# Substitutions in a minibinder against Blochmannia TsaE

The target is the tRNA threonylcarbamoyladenosine biosynthesis protein TsaE from Blochmannia: MMKKYVLVLSDELKTLSLGATLASVCVQGCVIYLNGYVGSGKSVFCKGFLHALGHNGHIHSPTYTLIESYILKHWRVCHFDFYRLISSEELENMGIRDYFDGRTICLIEWPKQGMGILPKEDISVTINYHDHKESRQVIIKSFSNLGHKMLDALLVRWKLDA

The starting design is an 83-residue minibinder: HSSPELSEEEAELIKENLKFFREVAAKYKGYSKKVDKLIKKLRKLEKKIEKEMKKGKPNAKKVQKLAKKFYDALKELAGAILQ

Modelled complex:
């Protein structure tokens, strides 16, 4: 059963913080969809997410490579971007299903391009433009029992830290 | 003594967080021994906070101290839910 929460973020620092907070509730391998138009703040969100998991180096966009993998202290994180994906057959050819092993944190941008092959997400995050140029509306949905627990924990931490 | 008064904004935030706790507690009651222990602790703190806030002159420092203990326990509850 799907759960949904809507947040308004006043600026880019809040987007960075939300990414970090979602990372803090990743306690096992999971699948996170990340939606939003180009320039909506997805890369800022991913920066906060990866930094919170211990990545301190450059963050390379997976738009051209499809996947960027990070082997961090406690986690393997795979950041996917399917913006340039031509067919779902490309995903099969790369062995995409091997990444969904229950031990990897999967952060997937443009997931619609892989519809039919990608696993069901635990969490989806949608970042939309809002009232003025720096503000964003973020819709967070949870779909699995793991996702529901993650969302509830995220909201606790977000309300207490934000 | 007006300096230590609880602002309307702070009071509303505390009330919102108490309401949010009740929703989480209803959902996760019975989930584990640790979750139930934390819910029990949080309910005791909730009662103390509400009692102080209902006074004609609530002590802001006392409410703030209780709220911090409540928020710390709520963070522990979030961790226990994830297990």
């Amino acid at each position: 059963m799907m759960k949904k929460y809507v947040l308004v973020l006043s600026d880019e620092l809040k987007t960075l913080s939300l990414g970090a907070t979602l990372a803090s509730v990743c306690v096992q391998g999971c699948v996170i969809y990340l939606n939003g138009y180009v320039g909506s703040g997805k890369s800022v969100f991913c920066k906060g997410f990866l930094h919170a998991l211990g990545h301190n180096g450059h963050i390379h966009s997976p738009t051209y490579t499809l996947i960027e993998s990070y082997i961090l202290k406690h986690w393997r994180v795979c950041h996917f971007d399917f913006y340039r994906l031509i067919s779902s057959e490309e995903l099969e050819n790369m062995g995409i299903r091997d990444y969904f092993d229950g031990r990897t944190i999967c952060l997937i941008e443009w997931p619609k391009q892989g519809m039919g092959i990608l696993p069901k997400e635990d969490i989806s995050v949608t970042i939309n433009y809002h009232d003025h140029k720096e503000s964003r509306q973020v819709i967070i949905k949870s779909f699995s029992n793991l996702g529901h627990k993650m969302l509830d924990a995220l909201l606790v931490r977000w309300k207490l830290d934000a | 003594h007006s300096s230590p008064e609880l602002s309307e904004e702070e009071a509303e935030l505390i009330k919102e967080n108490l309401k949010f706790f009740r929703e989480v507690a209803a959902k996760y009651k019975g989930y584990s021994k640790k979750v139930d222990k934390l819910i029990k602790k949080l309910r005791k703190l909730e009662k103390k906070i509400e009692k102080e806030m209902k006074k004609g002159k609530p002590n802001a420092k006392k409410v703030q101290k209780l709220a911090k203990k409540f928020y710390d326990a709520l963070k522990e509850l979030a961790g226990a839910i994830l297990q």

The site centres on a target helix spanning His148 to Leu160. Met150, Ala153, Leu155, Val156 and Leu160 provide nonpolar surface, along with nearby Val25 and Val27, while Lys3, Lys149, Asp152, Arg157, Lys159 and Asp161 supply charges. The binder faces this site with helix 1, the following loop and helix 3. All structures and changes in binding described here come from computation, not measurement.

## Step 1: N17D/Y31Q/L74R/L82I

N17D/Y31Q/L74R/L82I is predicted to be very harmful, and the variant cannot be placed reliably on the target. In the starting binder, Tyr31 hydrogen bonds to target Lys149, Leu74 covers target Val156 and Leu160, and Leu82 sits among target Val25, Val27, Lys149, Met150 and Ala153. Binder Asn17 is peripheral.

A charged arginine facing nonpolar surface is a plausible cause, but losing the tyrosine ring or changing the branching at position 82 could also matter. The starting design remains the current lead.

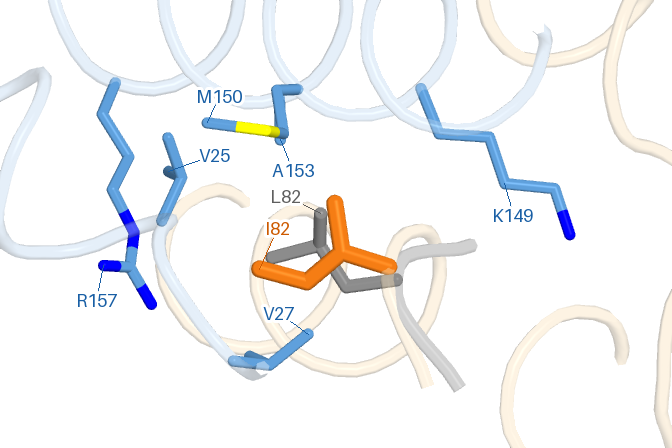
L82I is shown with the old side chain in gray, the new one in orange, and target Val25, Val27, Lys149, Met150, Ala153 and Arg157 in blue. The close-ups each come from a single predicted structure, whose polar contacts are dashed; the text counts only contacts that most of the models share.

## Step 2: F20L

With F20L, computed binding goes up. Phe20, on binder helix 1, lies against target Leu155, Val156 and Lys159, and leucine keeps the Val156 and Lys159 contacts while giving up Leu155. The smaller aliphatic side chain may fit between the helices more comfortably than a rigid ring, despite touching less of the target. This variant becomes the current lead.

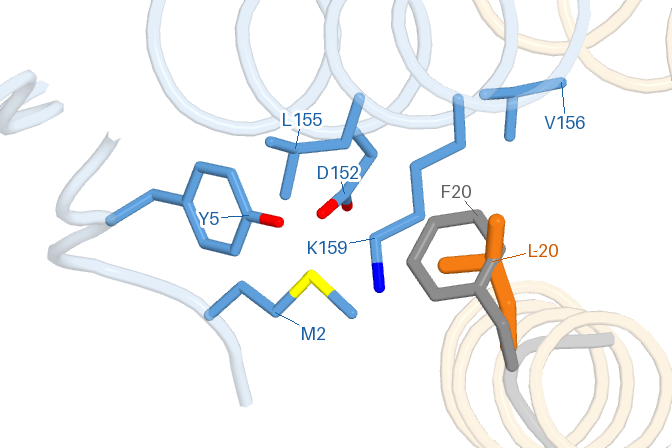
F20L is shown with nearby target residues, including Leu155, Val156 and Lys159.

## Step 3: V24L

V24L is predicted to be helpful. Valine at this helix 1 position only grazes target Val156, whereas the longer leucine rests against target Asp152. Binder Leu20 meanwhile loses its contact with target Lys159. Leucine cannot pair with the aspartate's charge, so the gain probably reflects better filling of space. The substitution is carried forward.

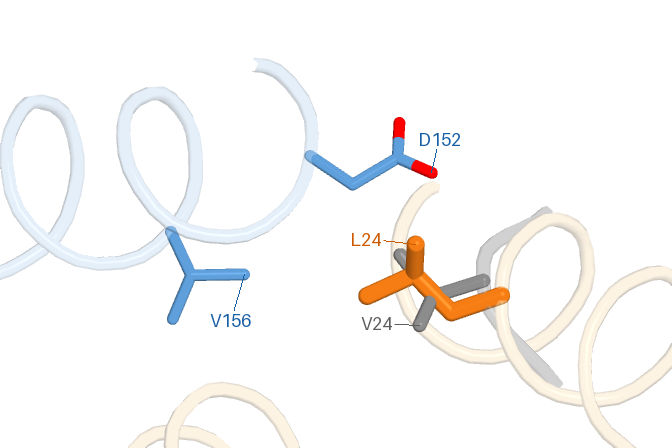
V24L appears beside target Asp152 and Val156.

## Step 4: N17H

On introducing N17H, the modelled interface deteriorates. Asn17, on binder helix 1, scarcely reaches target Lys159 and Leu160. Histidine packs against both, but binder Leu74 loses its contact with target Leu160. The new peripheral packing may not make up for the lost leucine pairing, and the current lead keeps Asn17.

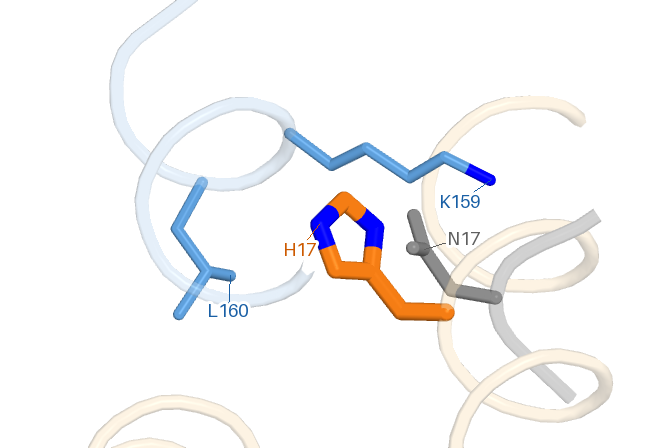
N17H is drawn with target Lys159 and Leu160.

## Step 5: Q64R/Y71S/G79D

Q64R/Y71S/G79D, all on binder helix 3, leaves computed binding about the same. Position 64 makes no lasting target contact with either side chain. Serine at 71 still touches target Leu160, as tyrosine does, and aspartate at 79 forms a salt bridge with target Arg157, which glycine only brushes. The effects may each be small or may cancel. None of these substitutions is adopted at this step.

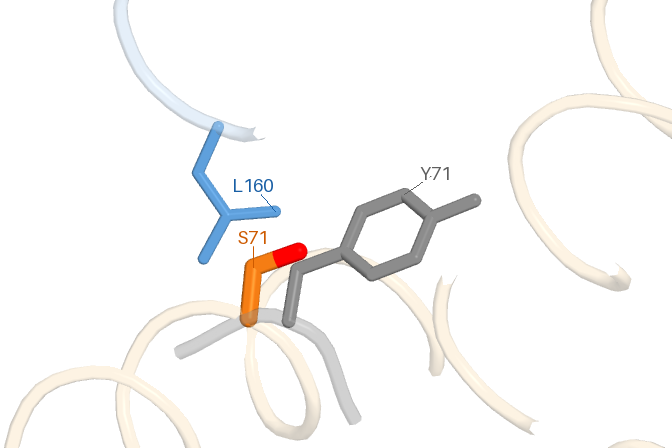
Y71S is shown next to target Leu160.

## Step 6: K27E/K54A

With K27E/K54A, the modelled interface improves. Lys27, on binder helix 1, forms a salt bridge with target Asp152 but lies near the like charge of target Lys3. Glutamate reverses the arrangement, pairing with Lys3 while sitting near Asp152. Position 54, on binder helix 2, has no steady contact with the target before or after.

Because attraction and repulsion simply trade partners, the contacts do not explain the gain, and neither substitution can be credited alone. Both enter the current lead.

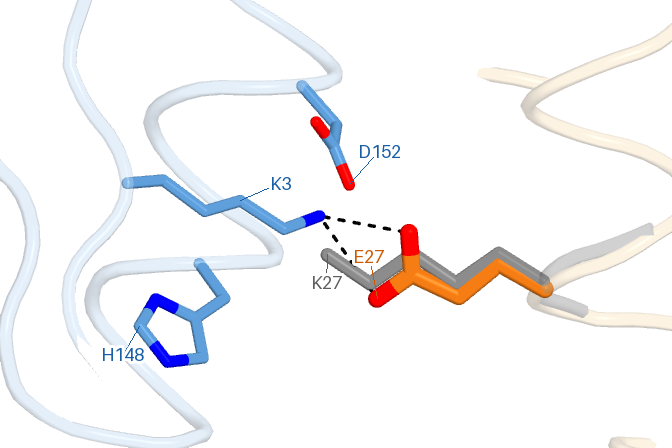
K27E appears with target Lys3, His148 and Asp152.

## Step 7: E9M/E16T/Y31K/K75Y

After E9M/E16T/Y31K/K75Y, computed binding goes down sharply, and no dependable bound arrangement emerges. On helix 1 of the current lead, Glu9 does not engage the target and Glu16 only skims target Lys159. Binder Lys75 lies along target Leu160 and pairs with target Asp161, a salt bridge that tyrosine cannot make.

Y31K replaces the ring that packs and hydrogen bonds with target Lys149 with a potentially repulsive positive charge. Step 1 also removes binder Tyr31, which suggests that it matters, although neither step isolates it. The current lead is unchanged.

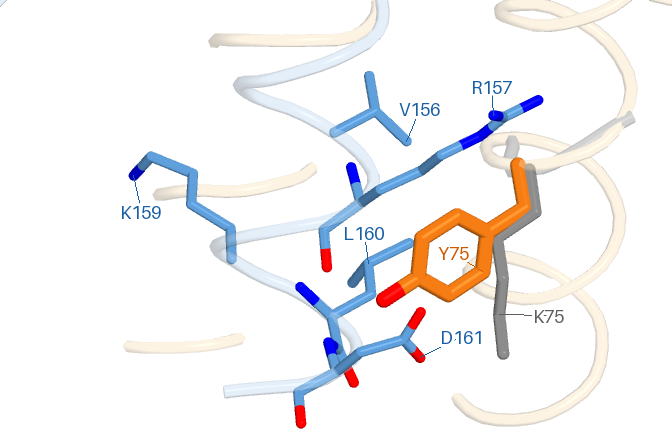
K75Y is laid onto the earlier design's pose, beside target Val156, Arg157, Lys159, Leu160 and Asp161.

## Step 8: N17H

N17H, now in a binder carrying K27E/K54A, is again predicted to be harmful. Histidine gains packing with target Lys159 and Leu160, and binder Leu74 once more loses target Leu160. The salt bridge between binder Lys75 and target Asp161 also disappears. The ring seems to disturb how helix 3 meets this end of the site, and it is not retained.

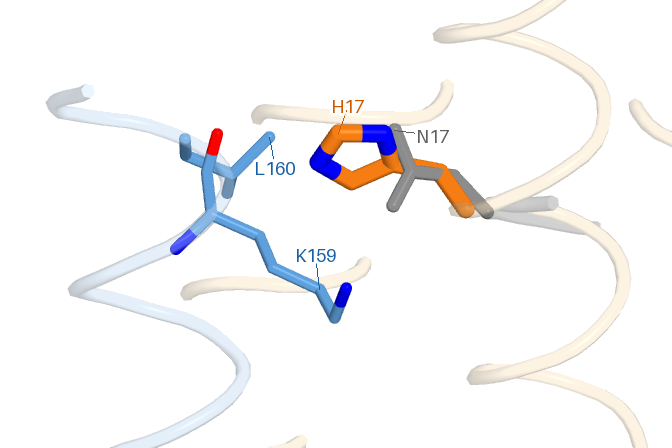
Target Lys159 and Leu160 are shown alongside N17H.

## Step 9: L13T/A67V/Y71S/L74M

The combination L13T/A67V/Y71S/L74M is predicted to be helpful. Binder positions 13, on helix 1, and 67, on helix 3, make no persistent target contact in either form. Serine at 71 retains only a trace of tyrosine's contact with target Leu160, while methionine at 74 preserves leucine's packing with target Val156 and Leu160. Binder Asn17 now also rests against Leu160 of the target.

A flexible methionine beside a smaller residue may let the binder settle around that leucine, but the individual contributions are unresolved. All four substitutions are carried forward.

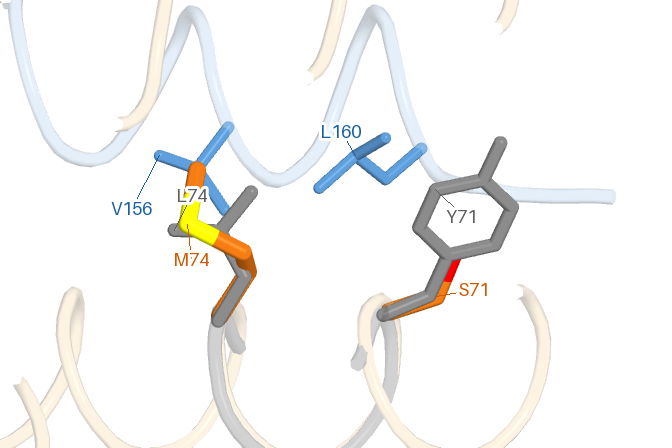
L74M and Y71S are drawn with target Val156 and Leu160.

## Step 10: A78M

With A78M, computed binding goes down. Ala78, on binder helix 3, fits against target Ala153 and Val156. Methionine keeps these contacts and extends to target Asp152, while target Leu160 gains packing from binder Ser71 and loses it from binder Lys75. The helices probably approach too closely here to take a long side chain without shifting. Ala78 stays in the current lead.

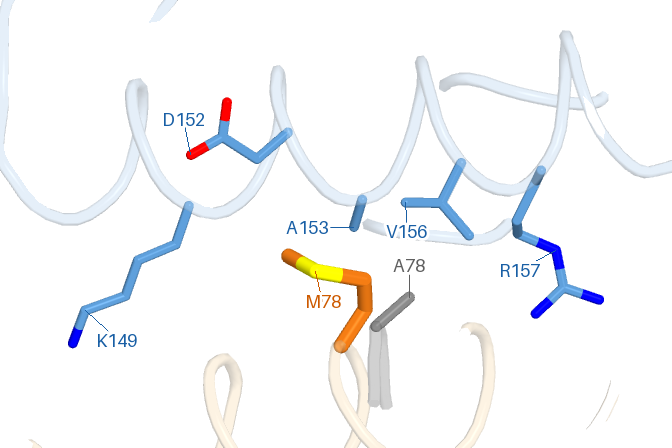
A78M is shown among target Lys149, Asp152, Ala153, Val156 and Arg157.

## Step 11: N17H/K75L/G79D

When N17H/K75L/G79D is introduced, the modelled interface improves. Binder His17 keeps asparagine's contact with target Leu160 and adds a hydrogen bond to the backbone of target Lys159. Leucine at 75 gives up lysine's packing with target Leu160 and its salt bridge to target Asp161, and lies against Arg157 and Asp161 instead. Binder Asp79 turns a glancing contact with target Arg157 into a salt bridge.

N17H alone is predicted to be harmful in steps 4 and 8, and G79D belongs to a neutral set in step 5, so context appears important. The changes in step 9 may make room for histidine, and removing binder Lys75 may ease the approach to target Arg157. The three substitutions join the current lead together.

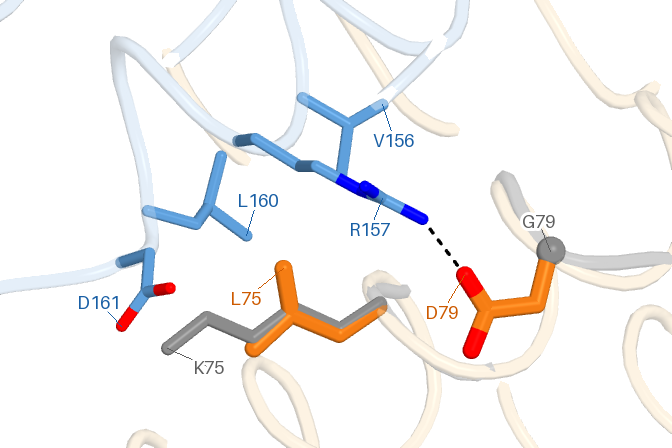
K75L and G79D appear with target Val156, Arg157, Leu160 and Asp161.

## Step 12: A78W

A78W is predicted to be severely harmful, leaving the binder without a well-defined position on the target. The indole is presumably far too large for the space that alanine occupies against target Ala153 and Val156. Together with A78M, this suggests a penalty that grows with side-chain size. The current lead keeps alanine.

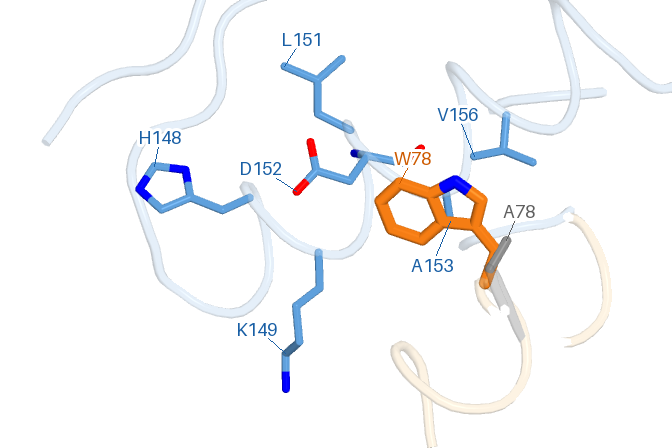
A78W is laid onto the earlier design's pose, near target residues including Lys149, Asp152, Ala153 and Val156.

## Step 13: L20W

With L20W, the modelled interface deteriorates. Binder Leu20 packs only against target Val156, whereas tryptophan also reaches target Leu155 and Lys159, as the original phenylalanine does. Both aromatic residues thus touch more of the target yet fare worse than leucine, which suggests that ring bulk suits this position poorly. Leucine is retained.

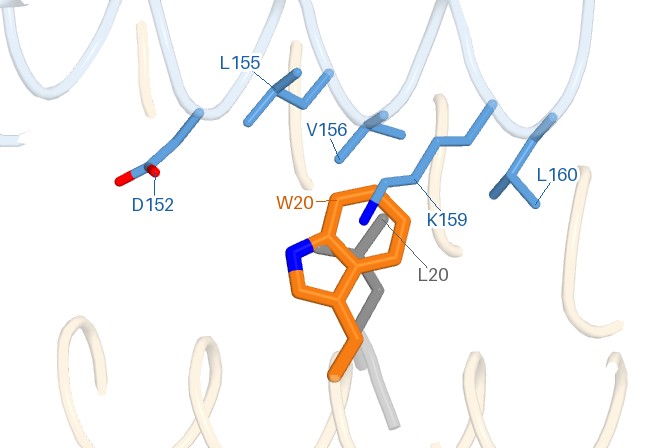
L20W is drawn with target Asp152, Leu155, Val156, Lys159 and Leu160.

## Step 14: L6F

L6F is predicted to be harmless, with no clear benefit. Position 6 lies in a loop near the binder's N terminus, where neither leucine nor phenylalanine engages the target consistently. The current lead stays as it is.

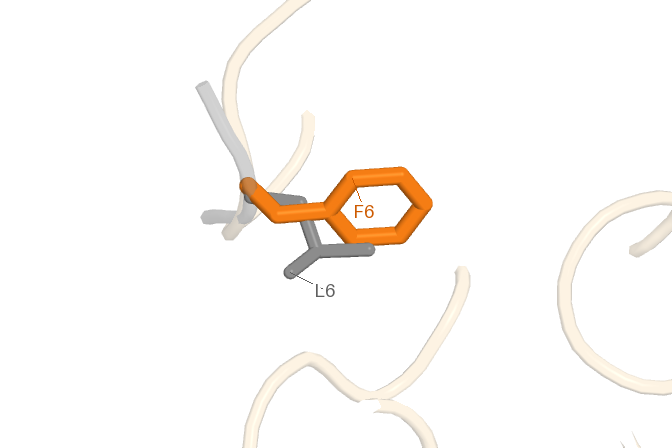
L6F is shown with no target residue close enough to be drawn.

## Step 15: L82D

Following L82D, computed binding goes down steeply, and the complex can no longer be modelled with confidence. Leu82, at the end of binder helix 3, occupies a largely nonpolar patch formed by target Val25, Val27, Lys149, Met150 and Ala153. Aspartate would remove hydrophobic packing and bring a carboxylate into this patch, a cost that the nearby lysine apparently cannot offset. The substitution is discarded.

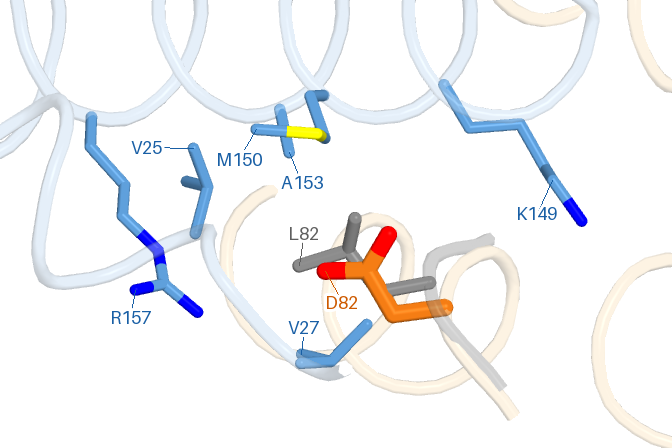
L82D is laid onto the earlier design's pose, with target Val25, Val27, Lys149, Met150, Ala153 and Arg157.

## Step 16: E27K

The reversion E27K leaves computed binding essentially unchanged. Lysine trades glutamate's salt bridge with target Lys3 for one with target Asp152, and again has a like charge nearby. Either charge appears acceptable here, which cautions against attributing the gain in step 6 to K27E alone. The current lead keeps Glu27.

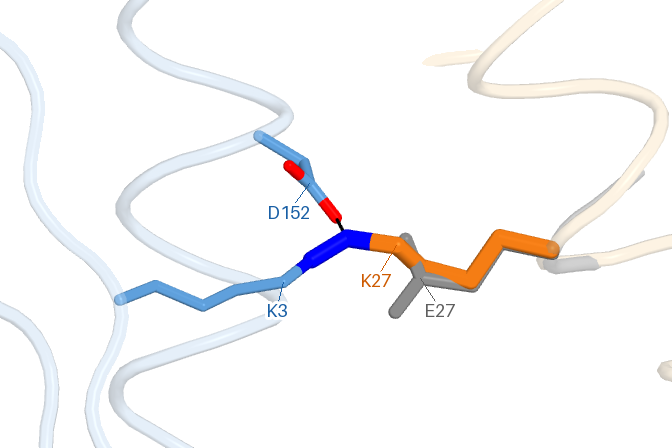
E27K appears with target Lys3 and Asp152.

## Final design

The best design is the lead from step 11, which carries L13T/N17H/F20L/V24L/K27E/K54A/A67V/Y71S/L74M/K75L/G79D. Its interface is modelled with confidence, and its predicted binding is far better than that of the starting design.

Its sequence is: HSSPELSEEEAETIKEHLKLFRELAAEYKGYSKKVDKLIKKLRKLEKKIEKEMAKGKPNAKKVQKLVKKFSDAMLELADAILQ

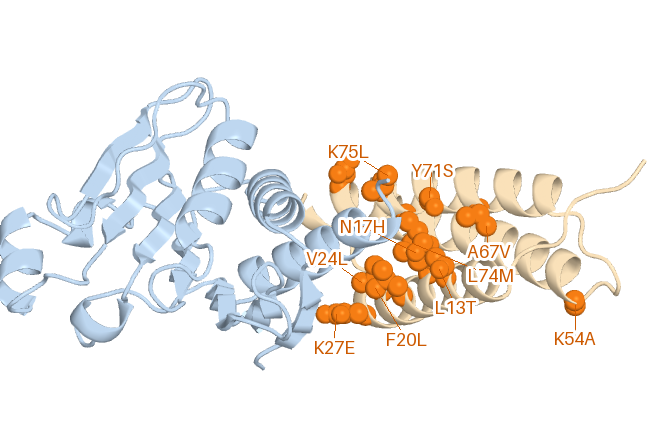
The whole final complex is shown with the target in pale blue, the binder in pale orange, and side chains that differ from the start as orange spheres.

## What the predictions favor against TsaE

The predictions favor nonpolar side chains of well-matched size along the target helix. Binder Leu20 and Met74 meet target Val156, binder Leu24 lies against target Asp152, and the small binder Ala78 sits over target Ala153 and Val156. At one end of the site, binder Leu82 fills the patch around target Val25, Val27 and Met150. At the other, binder His17, Phe70, Ser71 and Met74 surround target Leu160.

Polar contacts border this packing. Binder Tyr28 and Tyr31 hydrogen bond to target Asp152 and Lys149, respectively, and both join binder Ile81 in packing against that lysine. Binder Leu75 and Asp79 engage target Arg157, and binder His17 bonds to the backbone of target Lys159, although these three are supported only as a set. Binder position 27 accepts glutamate or lysine.

The predictions disfavor aromatic bulk at binder position 20, large residues at 78, a negative charge at 82, and histidine at 17 without accompanying changes on helix 3. Replacing binder Tyr31 or putting a charge at 74 also looks risky, though that evidence comes only from combined substitutions. At this site, a side chain that touches more of the target does not necessarily give better computed binding.